User: The target is a galectin from Xenopus tropicalis: MDMQPDVKISNLGLHKGHCVEVRGRITKNVNRFAVNLGRDAKNLIMHCNPRFDYSVDKDTIILNAKINDVWGTEQKEPAFPFKAGSETLLIFDFDDCITVHLPDGKEIKFACRFPIDVVNYLDLCGLELTSITVR

The starting minibinder is: MKKYVKLKDFGVEIEIDSETDFILRVFRTKDGALTFVIPEEAEEPPEVDEDDEELYVLKVKRE

Co-folded model of the target and the binder:
């Protein structure tokens, strides 16, 4: 089930060798939130989906990609430095792969599953935007 | 419900679904980073680093 985004940005202009920093407040009583990056809503190079309690997942980060509106294979990560109702910070380095920098300083690597030179699409679901910085 | 903001000077489009008033600030840091900020409370003045270049301030009211 796709989440409805609270924030959408087009023409973001995130090029290889650069990063985007996403700071926001995790909505109270959410069971999951997401940051999506890609070409558009149907072509996501990164779906970063921390799940507090959703489906079979508890306190698990789910990473995936979407190609032509079709989800790929989930990558599950056990780190979970998130608390509902709290502010959080996620940093996405865009290079030959995507590196996710978690609030506790840990890093997750995620392979680019389709060719992309620039990330122009970003959306946020279940996360009240405080700031977005493209470096 | 959706509020649509298009920043002409940068070609960037941002769409925010908000039930409350908000302020969108856009500035470029001294090192070139492009930052979009929505203060938690719309009536508090946003803080700006002295070295940053404020590009845009938009106050969006719920009508």
């Amino acid at each position: 089930m796709d989440m409805q985004p609270d924030v959408k940005i087009s023409n973001l202009g995130l090029h290889k060798g650069h990063c985007v920093e996403v700071r926001g407040r995790i909505t109270k009583n959410v069971n999951r939130f997401a940051v999506n990056l890609g070409r558009d809503a149907k072509n996501l190079i990164m779906h970063c989906n921390p799940r507090f309690d959703y489906s079979v997942d508890k306190d698990t980060i789910i990473l995936n990609a979407k190609i032509n509106d079709v989800w790929g294979t989930e990558q599950k990560e056990p780190a979970f430095p998130f608390k509902a109702g709290s502010e959080t910070l996620l940093i996405f380095d865009f290079d030959d792969c995507i590196t996710v920098h978690l609030p506790d300083g840990k890093e997750i690597k995620f392979a680019c599953r389709f060719p992309i030179d620039v990330v122009n699409y970003l959306d946020l679901c279940g996360l009240e935007l405080t700031s977005i910085t493209v470096r | 419900m959706k509020k649509y903001v298009k920043l002409k000077d940068f070609g960037v489009e941002i769409e925010i679904d908000s039930e409350t008033d908000f302020i969108l600030r856009v500035f470029r840091t001294k090192d070139g980073a492009l930052t979009f900020v929505i203060p938690e409370e719309a009536e508090e003045p946003p803080e700006v680093d002295e070295d940053d270049e404020e590009l845009y301030v938009l106050k969006v009211k719920r009508e």

Model: All structures and binding changes discussed here are computational predictions, not measurements.

User: The starting design, our reference, has no reliable pose to show contacts. Is E13Y/I14M/I38Q, in binder strands 2 and 4, predicted to retain less affinity?

Model: Yes, it is predicted to retain less, so the reference stays. The variant also lacks a reliable pose, leaving the drop unexplained.

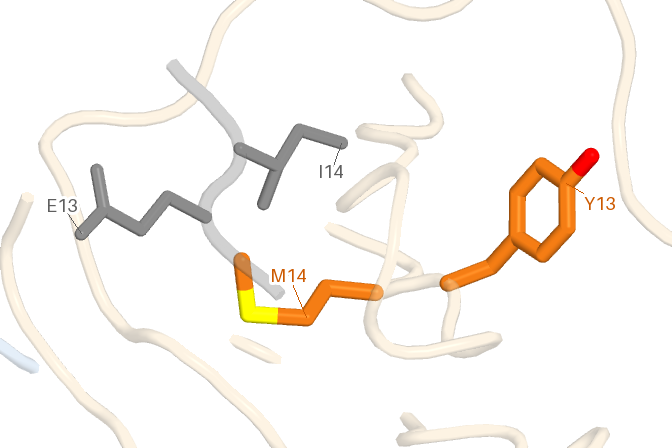
E13Y/I14M is shown with the old binder laid onto the new pose, old side chains gray and new ones orange, and no target residue (otherwise blue) near enough to draw. These views use one predicted model apiece and draw its polar contacts as dashes; the text goes by what most predictions agree on, which may be fewer bonds.

User: How should A33D, in strand 4 of the same unplaced binder, rank against the reference?

Model: About level in predicted binding, and it is not kept. The binder's placement remains uncertain.

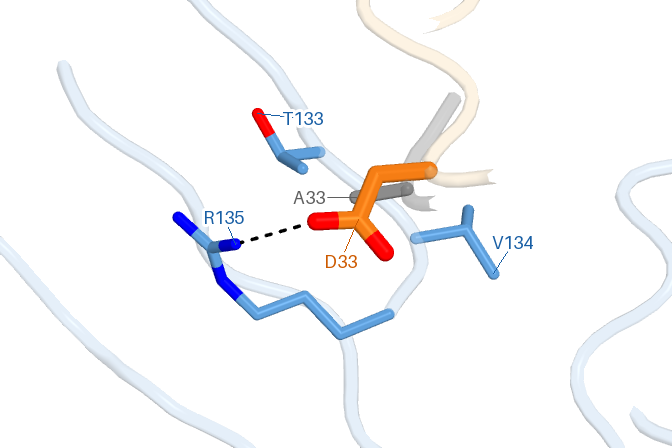
A33D is shown with target T133, V134 and R135.

User: D9T/D17A/T35K alters strand 1, a loop and strand 4, where contacts are undefined. True or false: it is predicted to bind less tightly.

Model: False; predicted binding is far tighter, and it becomes the reference. A credible pose emerges: binder A17 rests against target D6, their backbones hydrogen-bonded, and binder K35 lies against target T133. Binder T9 makes no lasting contact. Removing an acid beside target D6 may relieve repulsion, though no substitution is tested alone.

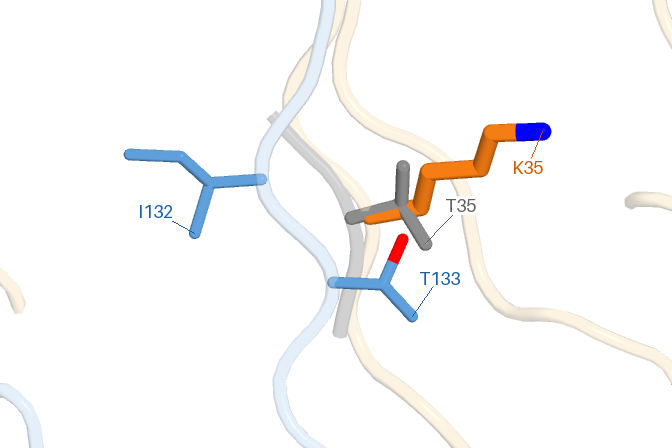
T35K is shown with target I132 and T133.

User: Binder loop residue Y4 hydrogen-bonds to the backbone of target P5 and leans on target K8. Does Y4Q retain less affinity?

Model: Yes, predicted affinity falls, so tyrosine stays. The glutamine finds no steady partner, suggesting that the ring's reach and surface matter. Elsewhere, binder I14 meets target V7, and binder E47 nears the similarly charged target E87.

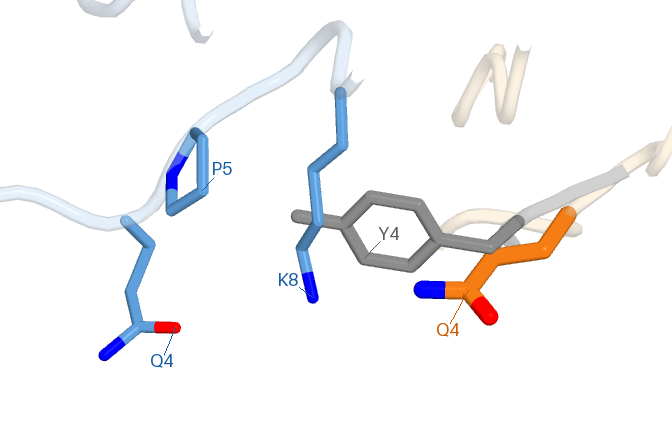
Y4Q is shown with target Q4, P5 and K8.

User: Binder A33, in strand 4, touches target R135, while binder loop residue P46 has no regular partner. Where does A33G/P46K rank?

Model: Above the reference in predicted binding, and it is carried forward. Binder G33 only grazes target V134 and R135, as binder K46 does target E87. Binder K2 gains packing against target Q4. More room or favorable charge might help, but these light contacts settle little.

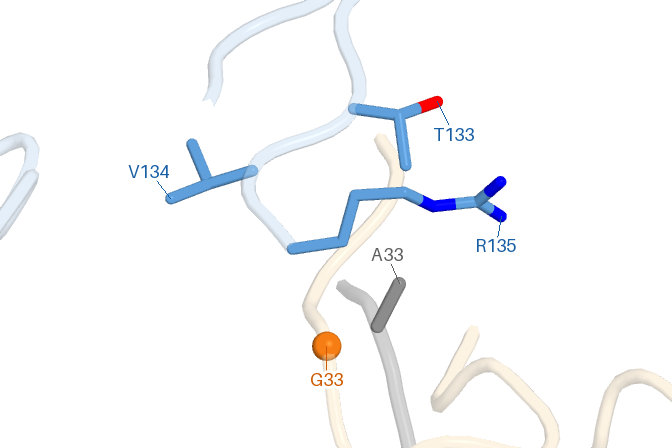
A33G is shown with target T133, V134 and R135.

User: Binder loop residue D31 forms a salt bridge with target R135, and binder V37, in strand 4, brushes target T130 and S131. True or false: D31A/V37S weakens predicted binding.

Model: True, predicted binding is far weaker, and the reference stands. Binder S37 keeps the light contacts, but A31 loses the bridge, and binder K2 and Y4 lose contacts near the target's N-terminus. The missing charge pair is a plausible cause, though serine also favors strands less than valine.

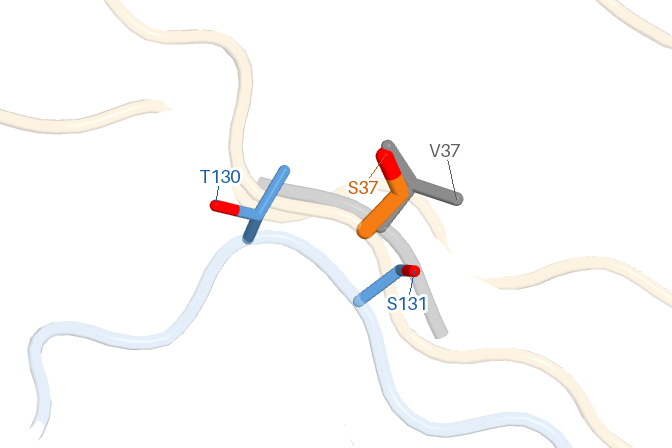
V37S is shown with target T130 and S131.

User: Among binder loop residues, E40 forms a salt bridge with target R25 and A42 has no steady contact. Does E40K/A42G retain less affinity?

Model: No, it is predicted to hold more and becomes the reference. Binder D31 gains packing against target R135, but binder K40 now puts positive charge near target R25, so the local contacts do not explain the gain.

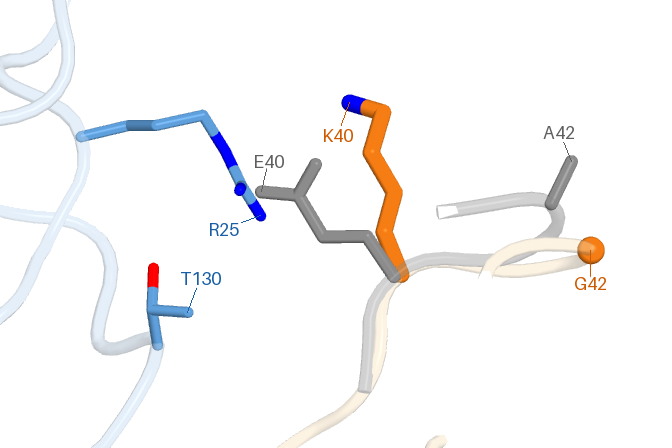
E40K/A42G is shown with target R25 and T130.

User: Binder Y4 contacts target P5 and K8. Binder E15, in strand 2, holds that lysine through packing, a salt bridge and a backbone hydrogen bond. How does Y4L/E15V rank?

Model: Far below the reference in modelled binding, so it is dropped. Of those contacts, only the backbone bond survives, and binder K2 releases target Q4. Stripping target K8 of both side-chain partners probably contributes.

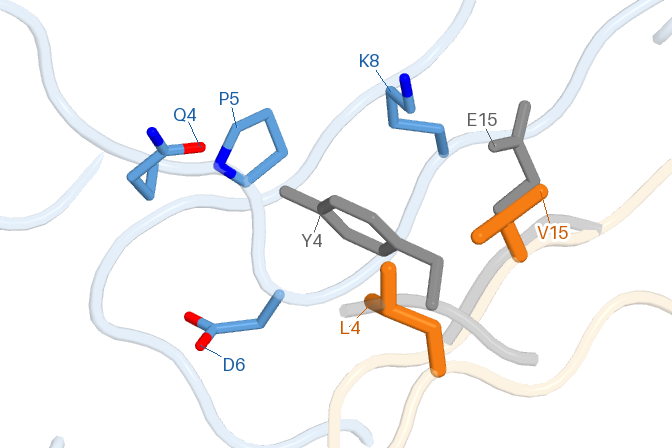
Y4L/E15V is shown with target Q4, P5, D6 and K8.

User: Binder E13 and L34, in strands 2 and 4, pair through their backbones with target S10 and V134, respectively. True or false: E13Q/L34Y binds less tightly.

Model: True, computed binding is weaker, and neither substitution is kept. Both pairings persist, and binder Y34 adds packing against target V134 and a hydrogen bond to the backbone of target L12. Contacts lost by binder K2 and D31 may outweigh these gains.

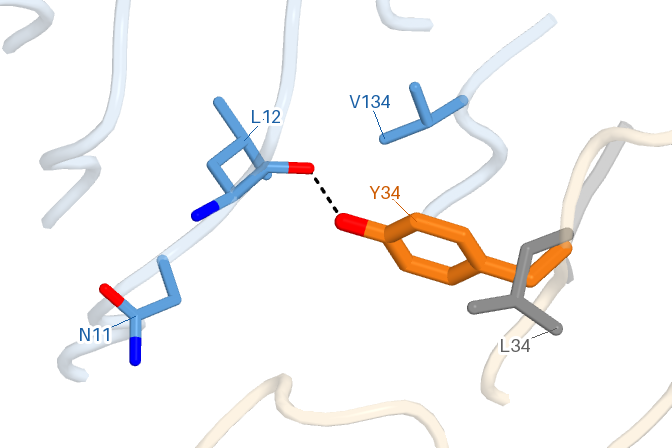
L34Y is shown with target N11, L12 and V134.

User: Binder loop residue E47 lies against target R23, T130 and S131, close to target E87. Does E47A retain less affinity?

Model: No, predicted affinity rises, making this the reference. The alanine only skims target R23 and S131. Removing repulsion from target E87 seems worth more than the lost packing.

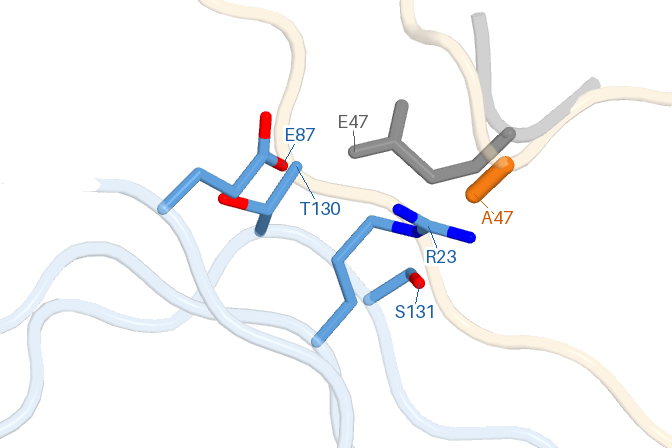
E47A is shown with target R23, E87, T130 and S131.

User: Binder I38, in strand 4, nestles against target L129 and pairs with the backbone of target T130. Binder K40 sits near target R25. Where does I38L/K40P rank?

Model: Below the reference in predicted binding, so it is set aside. Binder L38 keeps the pairing but loses the packing, P40 has no stable contact, and binder I16 leaves target V7. Altered side-chain shape or a stiffer loop could be responsible.

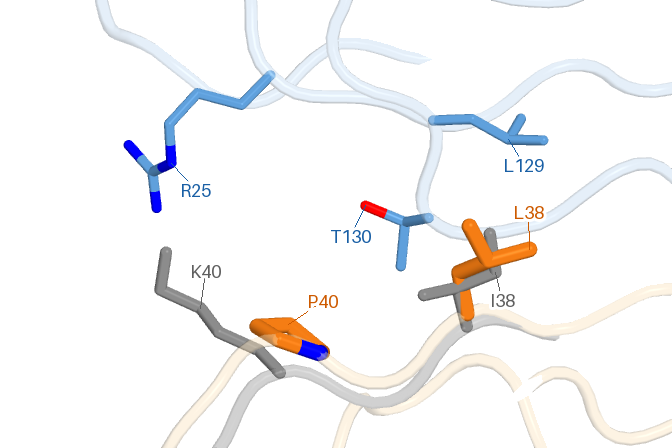
I38L/K40P is shown with target R25, L129 and T130.

User: Binder L34 pairs with target V134, and binder K35 rests on target T133. True or false: L34Q/K35E binds less tightly.

Model: True, predicted binding is much weaker, and the reference holds. The pairing remains, and binder E35 adds a hydrogen bond to target T133, but binder D31 and I38 lose packing. Replacing a hydrophobic residue and reversing a charge may unsettle strand 4.

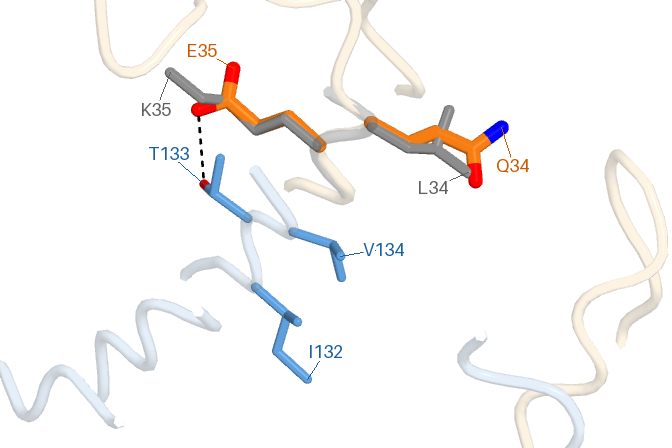
L34Q/K35E is shown with target I132, T133 and V134.

User: Binder K46 grazes target R23 and E87, while binder L58, in strand 5, has no steady target contact. Does K46E/L58I retain less affinity?

Model: No, expected affinity is about the same, and the reference is unchanged. Neither new residue engages the target, suggesting that both positions are peripheral.

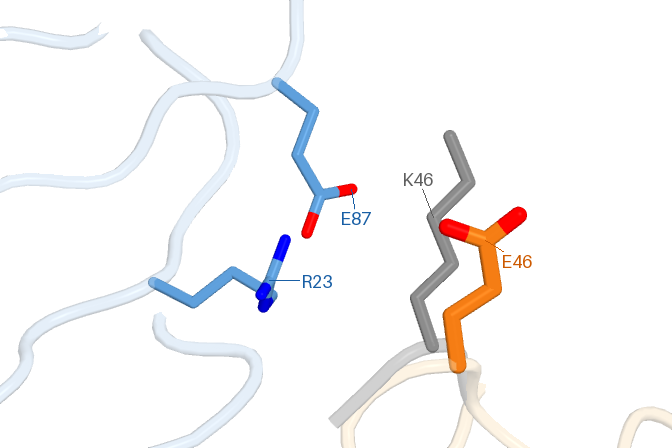
K46E is shown with target R23 and E87.

User: In binder strand 2, E13 pairs with target S10 and I16 touches target V7. Binder V37 brushes target T130 and S131. How does E13D/I16L/V37A rank?

Model: Below the reference in predicted binding, and it is not adopted. Those contacts persist, and binder D13 adds a hydrogen bond to target N11, but binder I38 loses target L129. All three replacements favor strands less, which may explain the decline.

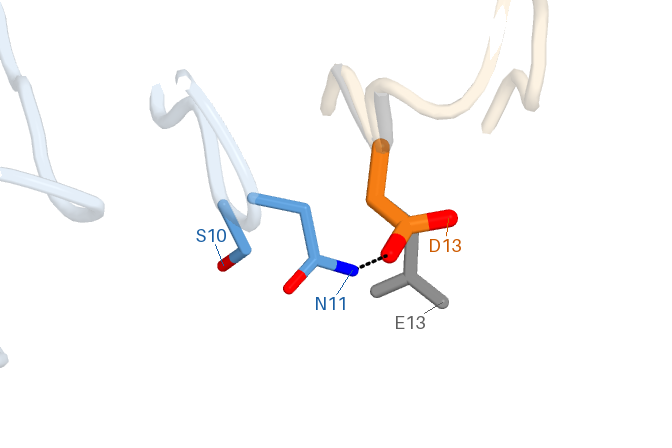
E13D is shown with target S10 and N11.

User: Binder loop residue K3 has no lasting contact, while binder I38 meets target L129 and T130. True or false: K3R/I38L binds less tightly.

Model: True, modelled binding is far weaker, so the reference stays. Binder R3 remains unengaged and L38 keeps both contacts, but binder K2 loses its hold on target Q4. The contacts do not readily explain so large a drop.

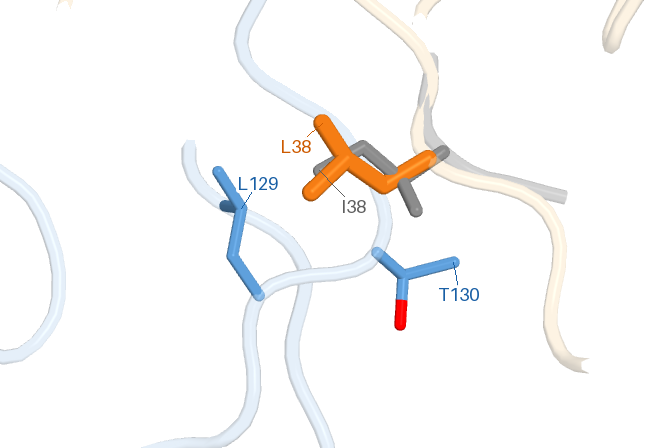
I38L is shown with target L129 and T130.

User: With binder L34 paired to target V134 and binder K35 against target T133, does L34Q/K35S retain less affinity?

Model: Yes, far less is predicted, and it is discarded. Binder S35 adds a hydrogen bond to target T133, but binder K2 and I38 lose contacts. Both L34Q variants fare badly, yet both also remove the lysine, so either change could be responsible.

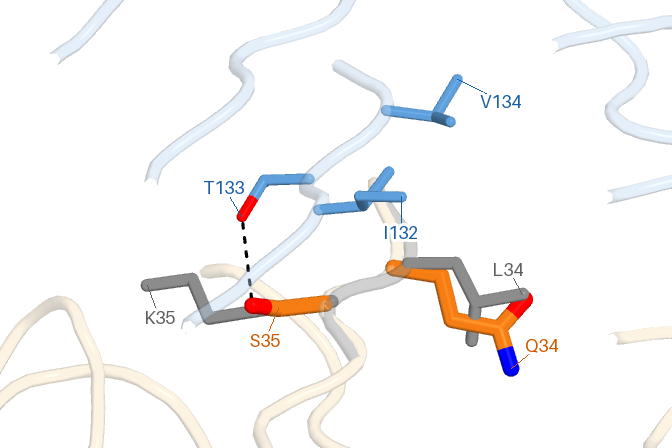
L34Q/K35S is shown with target I132, T133 and V134.

User: Binder E53, in strand 5, has no regular target partner. Where does E53V rank?

Model: About level with the reference in predicted binding, and it is not kept. Valine also stays clear of the target, which probably explains the indifference.

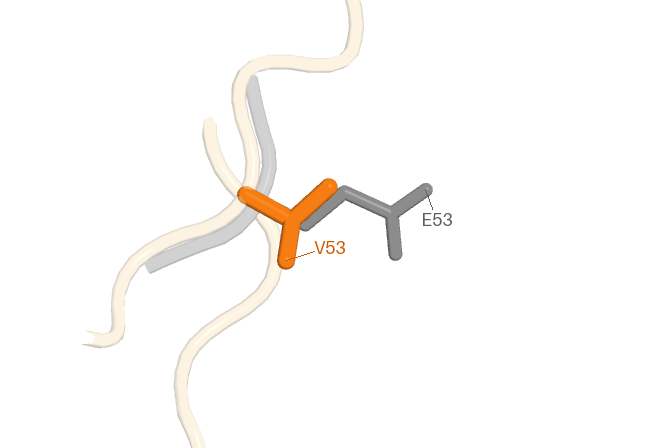
E53V is shown with no target residue near enough to draw.

User: Binder loop residue K2 hydrogen-bonds to the backbones of target Q4 and P5 and forms a salt bridge with target D6. In binder strand 4, G33 skims target V134 and R135, and F36 pairs with target I132. True or false: K2H/G33V/F36L binds less tightly.

Model: True, predicted binding is far weaker, and the reference stands. No reliable pose remains, so lost charge, crowding by valine and loss of the phenyl ring are only possible causes.

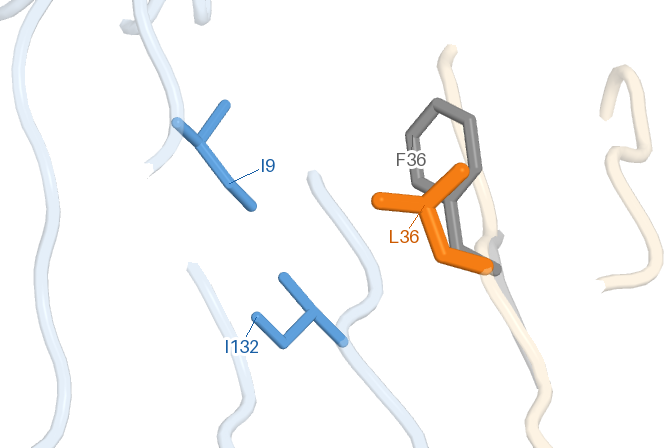
F36L is shown with target I9 and I132.

User: Which design is best overall?

Model: D9T/D17A/A33G/T35K/E40K/A42G/P46K/E47A, which has a confidently modelled interface and is predicted to bind far better than the start: MKKYVKLKTFGVEIEIASETDFILRVFRTKDGGLKFVIPKEGEEPKAVDEDDEELYVLKVKRE

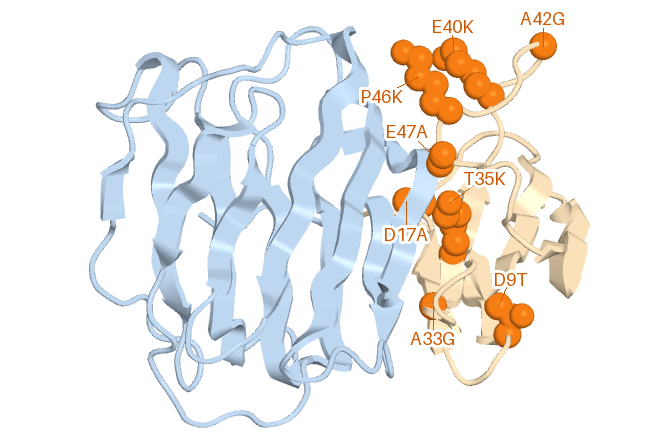
The final complex is shown with the target pale blue, the binder pale orange and side chains that differ from the start as orange spheres.

User: What does this target want from a binder?

Model: The predictions favor backbone pairing along two target strands: binder E13, E15 and A17 with target S10, K8 and D6, and binder L34, F36 and I38 with target V134, I132 and T130. Branched hydrophobic side chains at binder I14, I16 and I38 cover target I9, V7 and L129. Binder K2, E15 and D31 complement the charges of target D6, K8 and R135, while binder Y4 supplies a ring and a hydrogen bond, and binder K35 a long side chain against target T133.

They also favor small, neutral residues at binder positions 17 and 47, avoiding acids near target D6 and E87. They disfavor replacing binder Y4 and, judging only from combined substitutions, disturbing those salt bridges or binder L34, K35 and I38. An added hydrogen bond is no assurance of better predicted binding when packing is lost elsewhere.